The target was the antitoxin Phd_YefM, from a type II toxin-antitoxin system of Arenicella.

Target sequence: MHTMERIDYLTAQEYLARTMRRVCETEQAITIDGAGKDQVVMLPVAQYELIRQCLVNSSLSDADSNVAKDSAKLVE

Starting antibody Fv, numbered sequentially along each chain: VH: DVQLQESGPSLVKPSQTLSLTCSVTGDSITSHEWSWIRKFPGNRLEYMGFVDADGSIFYNPSLKSRISITRDTSKNQYYLDLNSVTTEDTATYYCANIYTGYWGQGTLVTVSA VL: DIVLTQSPATLSVTPGNSVSLSCRASQSVRKYLHWYQQKSHESPRLLIKYASRLTSGIPSRFSGSGSGTDFTLSINSVETEDFGMYFCQQDRYPPDTFGGGTKLEIK

Here is the predicted structure of the unmutated complex.
């Protein structure tokens, strides 16, 4: 079982550039815990783009047969 | 290859400011994190602080009121100033790129009246 | 500050034998523990990053293991050029800290 690495925001603030460099170098996302229960994930931009593309493709895959058929009609 | 070299005085009087220069060749100081570390008599190492690629600064809280780290990107140099020194600041001072593991040769600074 | 405790302080070994050096952290630094070698009159040399990742150009007789609080540097079949000081260093929590060192010397 692999748990995502976590750091508190004070550590992230002190070592922000180092943390960013490590995330990009290792390609492993990290969770930053905020003092007010805010939580964010830091990840490489390239990895975010892949995730976003996968989410779009999954939505399109479920609806594509219906949308593609409807679009073909409209173009006609 | 990356090389780092410390320069500055080897003797500083108490209450004065210790000032050192690190000259970097083979890489840009805007590419990595660049550190100052010192080694006391008896082999104890202390991490003093860094200047990062974007100019962000970190200082060890144990030194926070006395330390200053600056850089000159046009000379590819970064600097250490340590104010109000005492004999307990006698140490060998190193500049280093911790990320790649390259260190300078070190320079012994003795604080003595 | 995270305290790194290295043991033993001095380790005497005959070339050809194997040794293990210990580094214990006062709280977990996960994998963010690195090992340096410093020979007399030389600058420190990075051996191991992230507990176990051998740095390019370092002989394979060096290896590292551990995570969390307990870490080991192992040297299989010590060679005469291996004598010197060995330091562990953590950079998980500011400020970075170093262990007190282990001196590896000829028996």
């Amino acid at each position: 079982m692999h748990t995502m690495e976590r750091i508190d925001y004070l550590t992230a603030q002190e070592y922000l550039a180092r943390t960013m460099r490590r995330v990009c170098e290792t390609e492993q996302a990290i969770t930053i815990d905020g003092a007010g229960k805010d939580q964010v994930v830091m990840l490489p931009v390239a990895q975010y783009e892949l995730i976003r593309q996968c989410l779009v493709n999954s939505s399109l895959s479920d609806a594509d047969s219906n949308v593609a058929k409807d679009s073909a009609k409209l173009v006609e | 290859d990356v090389q780092l070299q410390e320069s500055g005085p080897s003797l500083v009087k108490p209450s004065q400011t210790l000032s050192l220069t690190c000259s970097v060749t083979g890489d840009s100081i805007t590419s990595h994190e660049w550190s100052w570390i010192r080694k006391f008599p008896g082999n104890r190492l202390e991490y003093m602080g860094f200047v990062d690629a974007d100019g962000s600064i970190f200082y060890n809280p144990s030194l926070k009121s006395r330390i200053s780290i600056t850089r000159d990107t046009s000379k590819n140099q970064y600097y250490l100033d340590l104010n109000s020194v005492t004999t307990e600041d006698t140490a060998t001072y190193y500049c280093a790129n911790i990320y790649t593991g390259y260190w300078g040769q070190g320079t012994l600074v003795t604080v003595s009246a | 500050d995270i305290v790194l405790t290295q043991s033993p302080a001095t380790l005497s070994v005959t070339p050809g034998n194997s040794v293990s050096l210990s580094c214990r952290a006062s709280q977990s630094v996960r994998k963010y523990l690195h090992w340096y070698q410093q020979k007399s009159h030389e600058s420190p040399r990075l051996l191991i990053k992230y507990a176990s990742r051998l740095t390019s150009g370092i002989p394979s007789r060096f290896s590292g293991s551990g995570s969390g609080t307990d870490f080991t540097l192992s040297i299989n079949s010590v060679e005469t050029e291996d004598f010197g000081m060995y330091f562990c260093q953590q950079d998980r929590y500011p400020p970075d800290t170093f262990g007190g060192g282990t001196k590896l010397e000829i028996k």

All structures here were computed, and every verdict on binding is a prediction from a modelled interface, not a measurement.

The first candidate, heavy F58K + light R92V, was predicted to bind about as well as the starting design. In CDR-H2, heavy Phe58 had rested against target Glu14 and Tyr15, whereas lysine formed a salt bridge and a hydrogen bond with Glu14. In CDR-L3, valine gave up the salt bridge from light Arg92 to target Glu5 and its hydrogen bond to the Arg6 backbone. Gain and loss may have cancelled, and the starting design remained the current lead.

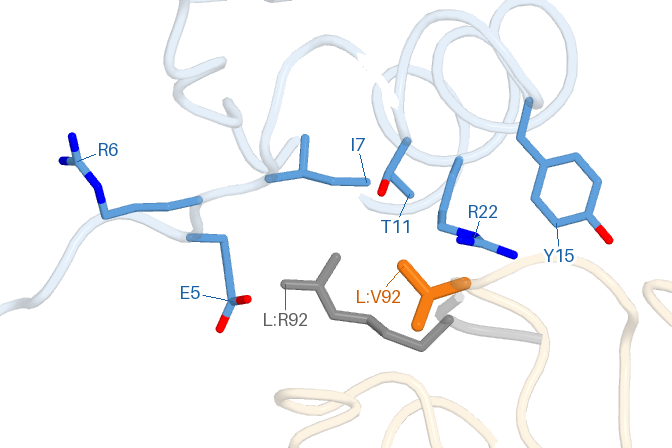
Light R92V near target Glu5, Arg6, Tyr15 and Arg22, with the old side chain gray, the new one orange and target residues blue. Dashes in these pictures mark polar contacts in a single prediction; the description keeps to bonds found in a majority of the models.

Carrying heavy Y99N + light Y93D, the antibody formed a stronger predicted interaction than the current lead. Heavy Tyr99 in CDR-H3 had hydrogen-bonded to target Glu25, while the smaller asparagine only grazed Arg21. Light position 93 in CDR-L3 went from marginal contact to nothing steady. Elsewhere, light Tyr50 settled against target Glu25 and Thr26, and light Arg30 bonded to the Thr3 backbone, although light Arg92 lost its links to Glu5 and Arg6. The benefit may have come from this rearrangement. Both substitutions were carried forward.

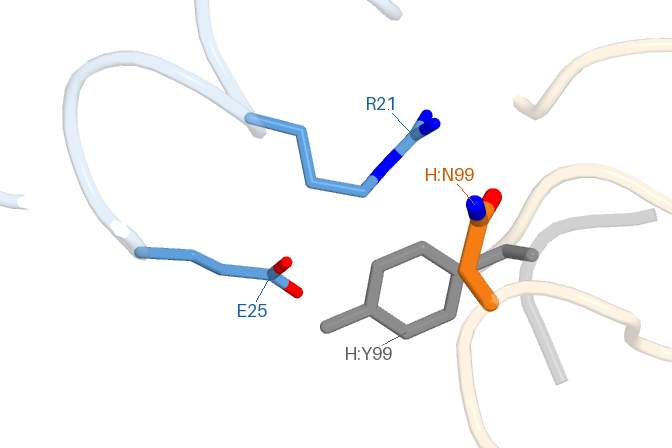
Heavy Y99N with target Arg21 and Glu25.

The computed effect of light Y32A + light D93Q on binding was strongly negative. Light Tyr32 in CDR-L1 had hydrogen-bonded to target Glu5 and lain against both Glu5 and Arg22, while light Asp93 had no steady partner. The candidate could not be placed reliably on the target. Losing the tyrosine's ring and hydroxyl seemed the likelier cause, though it was not tested alone.

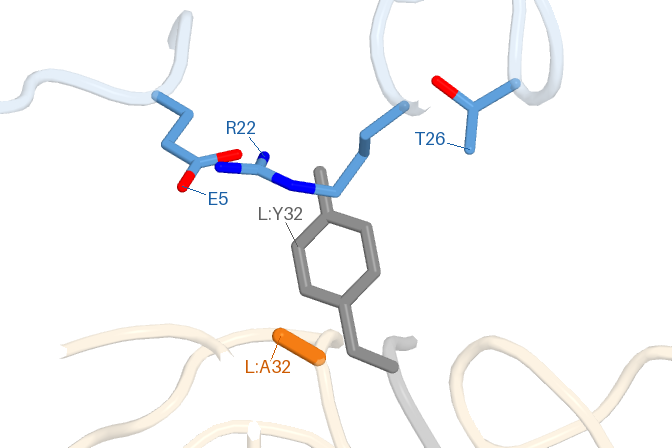
Light Y32A with target Glu5, Arg22 and Thr26.

When light P94V + light P95H were introduced, the predicted verdict was improvement. In CDR-L3, valine kept the proline's packing against target Tyr15, and position 95 made no steady contact before or after. Across in CDR-H2, heavy Asp54 engaged target Ala17, and heavy Ser56 met Tyr15 as heavy Phe58 drew away. Replacing neighbouring prolines frees the backbone, which may have let the antibody seat differently. This became the current lead.

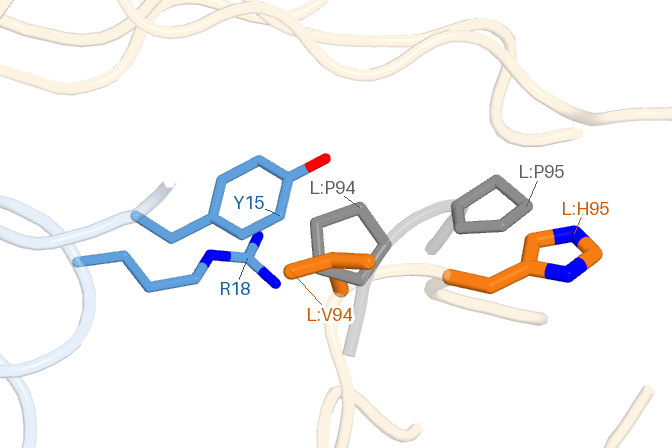
Light P94V + light P95H with target Tyr15 and Arg18.

The heavy I57L + heavy N99W + light R53L candidate appeared to have lower predicted affinity than the current lead. Heavy Asn99 had touched target Arg21, and tryptophan spread across Arg18, Arg21, Arg22 and Glu25. But leucine at light 53, in CDR-L2, lost the arginine's hydrogen bond to the Glu25 backbone, and heavy Ser56 left Tyr15. Heavy 57 in CDR-H2 stayed peripheral. The added bulk apparently did not repay these losses, and the candidate was dropped.

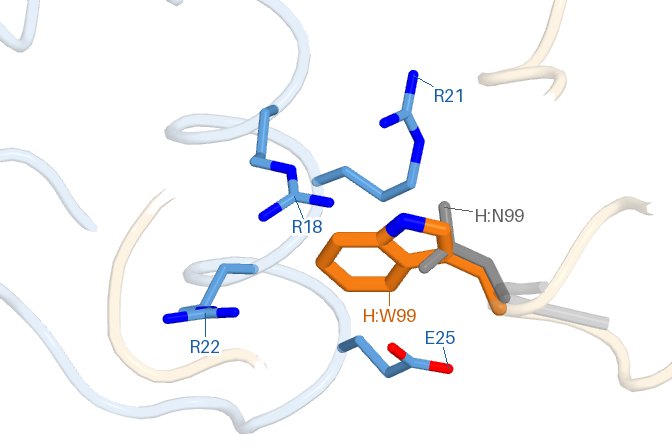
Heavy N99W with target Arg18, Arg21, Arg22 and Glu25.

Under heavy N99Y + light R30Y, modelled binding was worse. The restored heavy Tyr99 kept contact with target Arg21 and added a hydrogen bond to Arg18. In CDR-L1, however, light Arg30 had bonded to the target's Thr3 backbone and lain along Glu5, and tyrosine only brushed Glu5. A long, positive side chain plausibly suited that acidic loop better. The current lead stood.

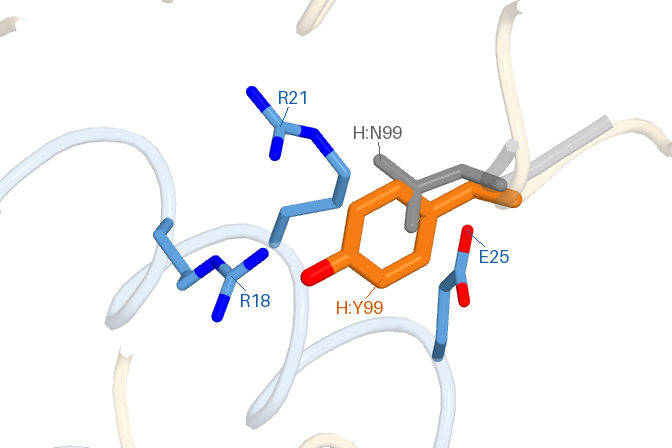
Heavy N99Y with target Arg18, Arg21 and Glu25.

Set against the current lead, heavy H32R + light V29I was predicted to be a roughly equivalent binder. Heavy 32 in CDR-H1 only skimmed target Arg21 as either histidine or arginine, and light 29 in CDR-L1 had no steady contact in either form. Both seemed too peripheral to matter much, and neither substitution was kept.

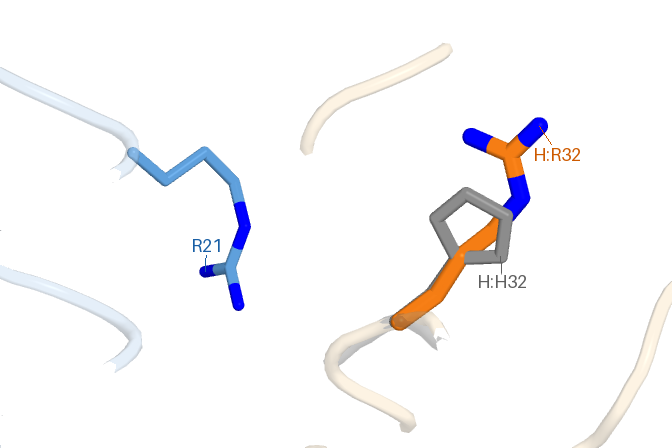
Heavy H32R with target Arg21.

With heavy E33Q + light K31Q + light S52T, the computed interaction was stronger than that of the current lead. Heavy Glu33 in CDR-H1 had formed salt bridges with target Arg18 and Arg21, which neutral glutamine scarcely reached. Light 31 in CDR-L1, previously unengaged, now hydrogen-bonded to target Gln28, while light 52 in CDR-L2 still had no steady partner. Target Arg18 lost bonds to heavy Asp52 and light Asp96, but gained the backbone of light Asp91 and the side chain of light Val94. Burying charges costs their solvation, so trading salt bridges for neutral contacts may have paid, though no substitution could be credited alone. All three entered the current lead.

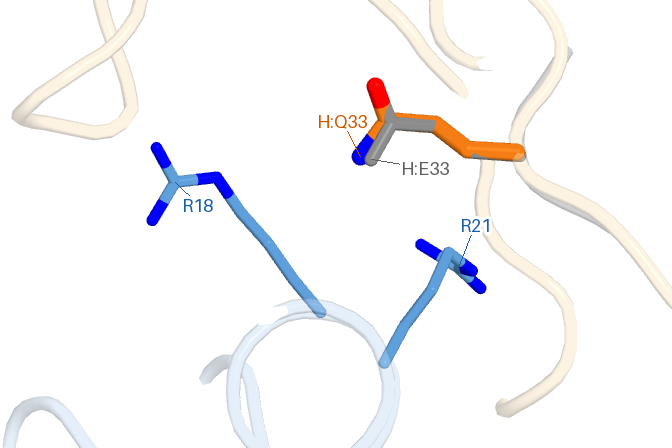
Heavy E33Q with target Arg18 and Arg21.

The predicted effect of heavy I57L + light R92K was about neutral. Heavy 57 went from grazing target Tyr15 to a backbone hydrogen bond with it. Light Arg92 had been using its backbone to bind target Arg18 and Arg22, and lysine kept only the Arg22 link, while light Val94 also slipped off Arg18. These modest shifts seemed to balance, and the current lead was unchanged.

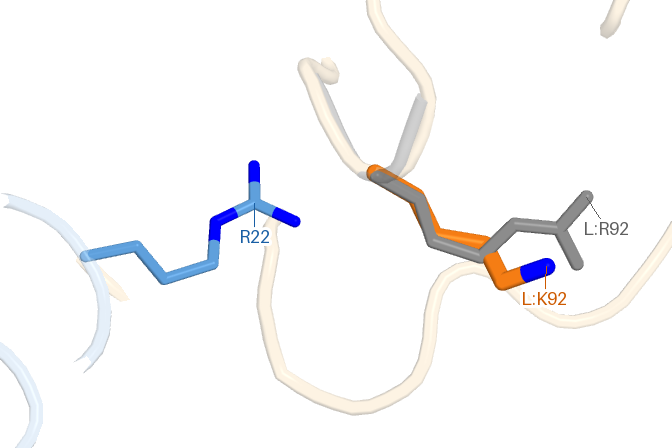
Light R92K with target Arg22.

Once heavy D52W + light Y32W went in, the predicted verdict was severe impairment. Heavy Asp52 in CDR-H2 had formed a salt bridge with target Arg21, and light Tyr32 had held Glu5 and Arg22. Tryptophan offers neither the charge of one nor the hydroxyl of the other, and needs more room. No dependable complex emerged, so the blame could not be divided, and the pair was discarded.

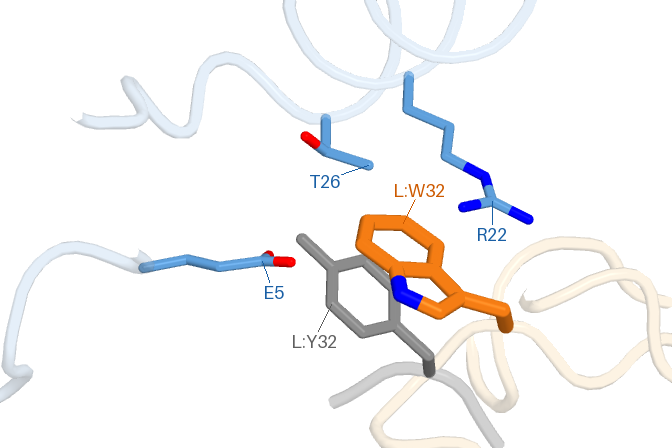
Light Y32W with target Glu5, Arg22 and Thr26.

For heavy F50A + light Y32A, computed affinity seemed far below that of the current lead. Heavy Phe50 in CDR-H2 had lain against target Tyr15 and Arg18, a natural place for a ring that can meet both an aromatic and a positive group. Alanine removed that surface along with the ring of light Tyr32, and the candidate found no convincing placement. It was set aside.

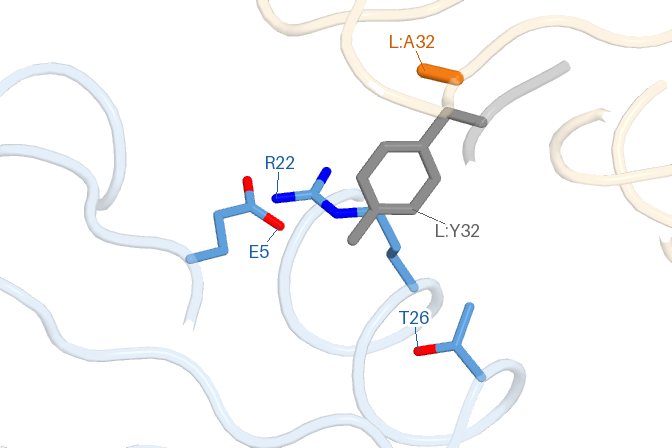
Light Y32A with target Glu5, Arg22 and Thr26.

Under heavy F50D + heavy D52I + light D91E, predicted binding was much worse. These substitutions put a charge where a ring had met target Tyr15, removed the acid facing Arg21, and lengthened light Asp91 in CDR-L3, which had formed a salt bridge with Arg22 and backbone bonds to Arg18 and Arg22. The complex was too uncertain to read new contacts, and any of the changes could have been responsible. None was kept.

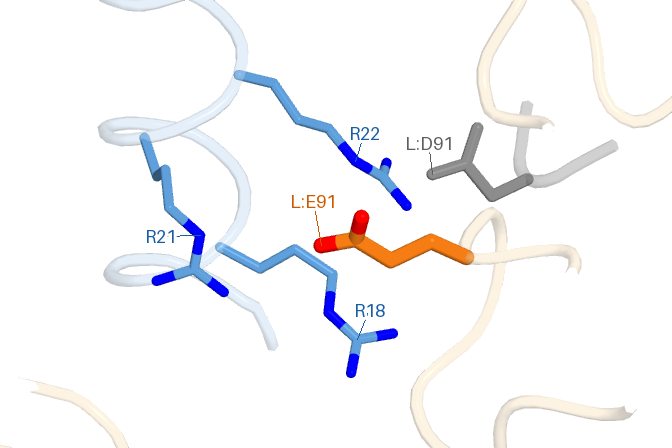
Light D91E with target Arg18, Arg21 and Arg22.

Heavy F58Y + light R30F + light V94D, compared with the current lead, was modelled as a far weaker binder. Heavy 58 stayed at the fringe of target Tyr15. Phenylalanine at light 30 still touched target Glu5, but lacked the arginine's salt bridge to it and the bond to Thr3. Aspartate at light 94 largely lost the valine's packing on Tyr15 and Arg18, suggesting that a nearby arginine was not enough to make an acid welcome. The current lead stayed.

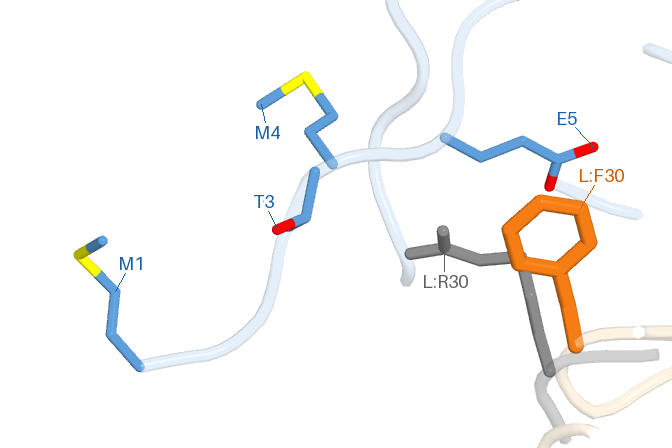
Light R30F with target Met1, Thr3, Met4 and Glu5.

Carrying heavy D52Y + light Y32Q, the antibody made a far weaker predicted interaction than the current lead. Tyrosine could not replace the charge that heavy Asp52 offered target Arg21. Glutamine can hydrogen-bond, but lacks the broad face that light Tyr32 laid against Glu5 and Arg22. With no trustworthy bound structure, these explanations remained inferences, and the candidate was dropped.

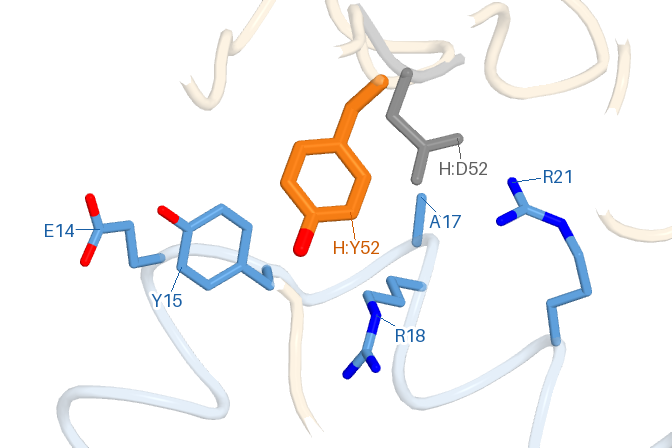
Heavy D52Y, laid onto the earlier design's pose, with target Glu14, Tyr15, Ala17, Arg18 and Arg21.

The modelled effect of heavy D52E + heavy I57L was strongly negative. Glutamate kept the salt bridge to target Arg21 and also touched Ala17, but heavy Asp54 lost its hold on Ala17 and heavy Ser56 left Tyr15. Heavy 57 lost its faint contact with Tyr15. Since I57L had earlier been tolerated alongside another substitution, suspicion fell on the longer acid displacing CDR-H2. Neither was retained.

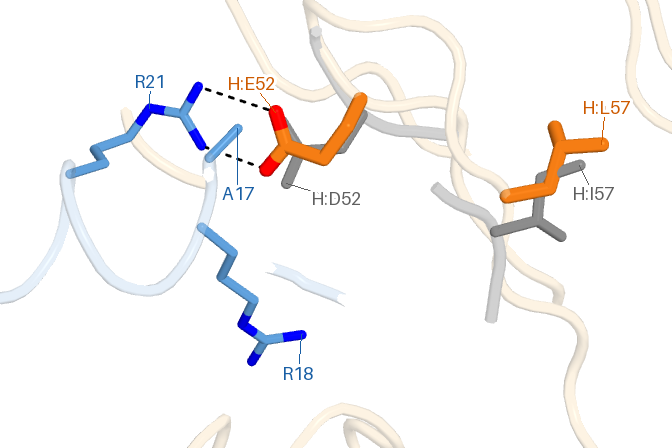
Heavy D52E + heavy I57L with target Ala17, Arg18 and Arg21.

With heavy D52E + light R30L introduced, the computed verdict was a large impairment. The salt bridge to target Arg21 again survived, and the same heavy Asp54 and Ser56 contacts vanished, supporting the idea that length mattered at heavy 52. Leucine at light 30 touched target Glu5 but could make neither of the arginine's polar links. The current lead was kept.

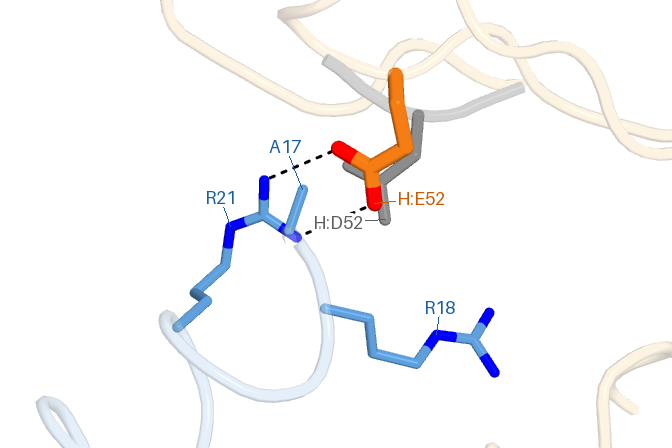
Heavy D52E with target Ala17, Arg18 and Arg21.

The predicted affinity of heavy S56E + light Y32F appeared much lower than that of the current lead. Heavy Ser56 had sat against target Tyr15, whereas glutamate lay close to target Glu14, where like charges would repel. Phenylalanine at light 32 kept the contact with Arg22 but, lacking the hydroxyl, lost Glu5. Light Arg30 also let go of Thr3. Both substitutions plausibly hurt, and neither was kept.

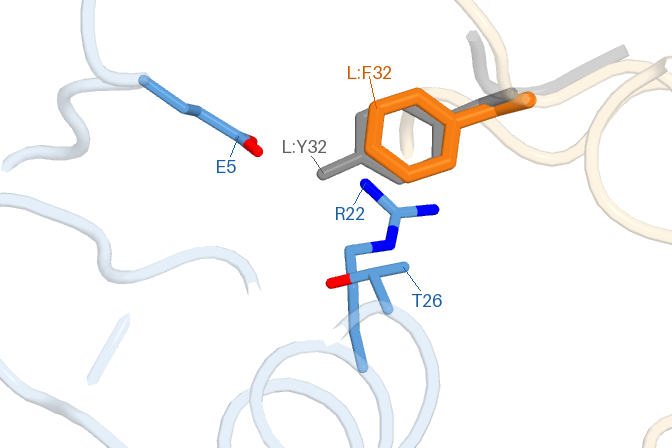
Light Y32F with target Glu5, Arg22 and Thr26.

The best design overall therefore carried heavy E33Q + Y99N and light K31Q + S52T + Y93D + P94V + P95H. It was predicted to bind far better than the starting antibody, with moderate confidence in its modelled interface.

Its sequence: VH: DVQLQESGPSLVKPSQTLSLTCSVTGDSITSHQWSWIRKFPGNRLEYMGFVDADGSIFYNPSLKSRISITRDTSKNQYYLDLNSVTTEDTATYYCANINTGYWGQGTLVTVSA VL: DIVLTQSPATLSVTPGNSVSLSCRASQSVRQYLHWYQQKSHESPRLLIKYATRLTSGIPSRFSGSGSGTDFTLSINSVETEDFGMYFCQQDRDVHDTFGGGTKLEIK

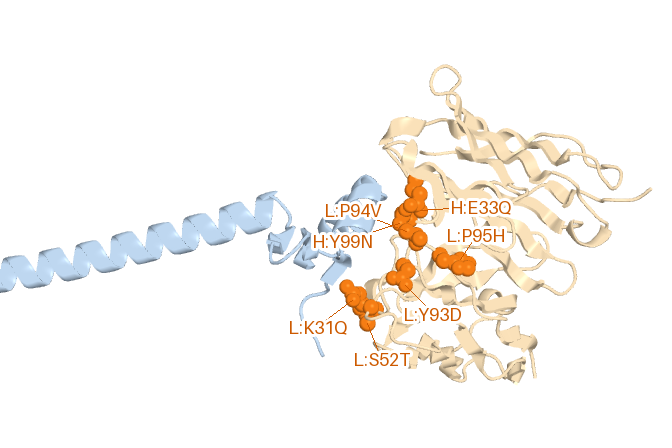
The whole final complex, with the target pale blue, the antibody pale orange and side chains that differ from the start as orange spheres.

So what did this target want? With the caution that substitutions always came in groups, the predictions favored a long, positive arginine at light 30 for the target's Thr3 and Glu5 loop, and tyrosine at light 32, its hydroxyl on Glu5 and its ring against Arg22. For the target's helical arginines, they favored short acids, heavy Asp52 facing Arg21 and light Asp91 facing Arg22, supported by backbone hydrogen bonds from light 91 to 93.

Around target Tyr15 and Arg18, they favored nonpolar packing from heavy Phe50 and light Val94, with small heavy Ser56 alongside and heavy Asp54 bonded to the Ala17 backbone. Light Tyr50, Arg53 and Gln31 supplied hydrogen bonds at target Glu25 and Gln28. Neutral amides at heavy 33 and 99 belonged to the favored combinations despite making little contact.

The predictions argued against replacing light Tyr32 or heavy Phe50, putting uncharged residues at light 30, lengthening or neutralizing heavy Asp52, and placing acids at heavy 56 or light 94. Nor did extra bulk at heavy 99 or a salt bridge alone ensure better predicted binding, because what happened to the neighbouring contacts seemed to count as much.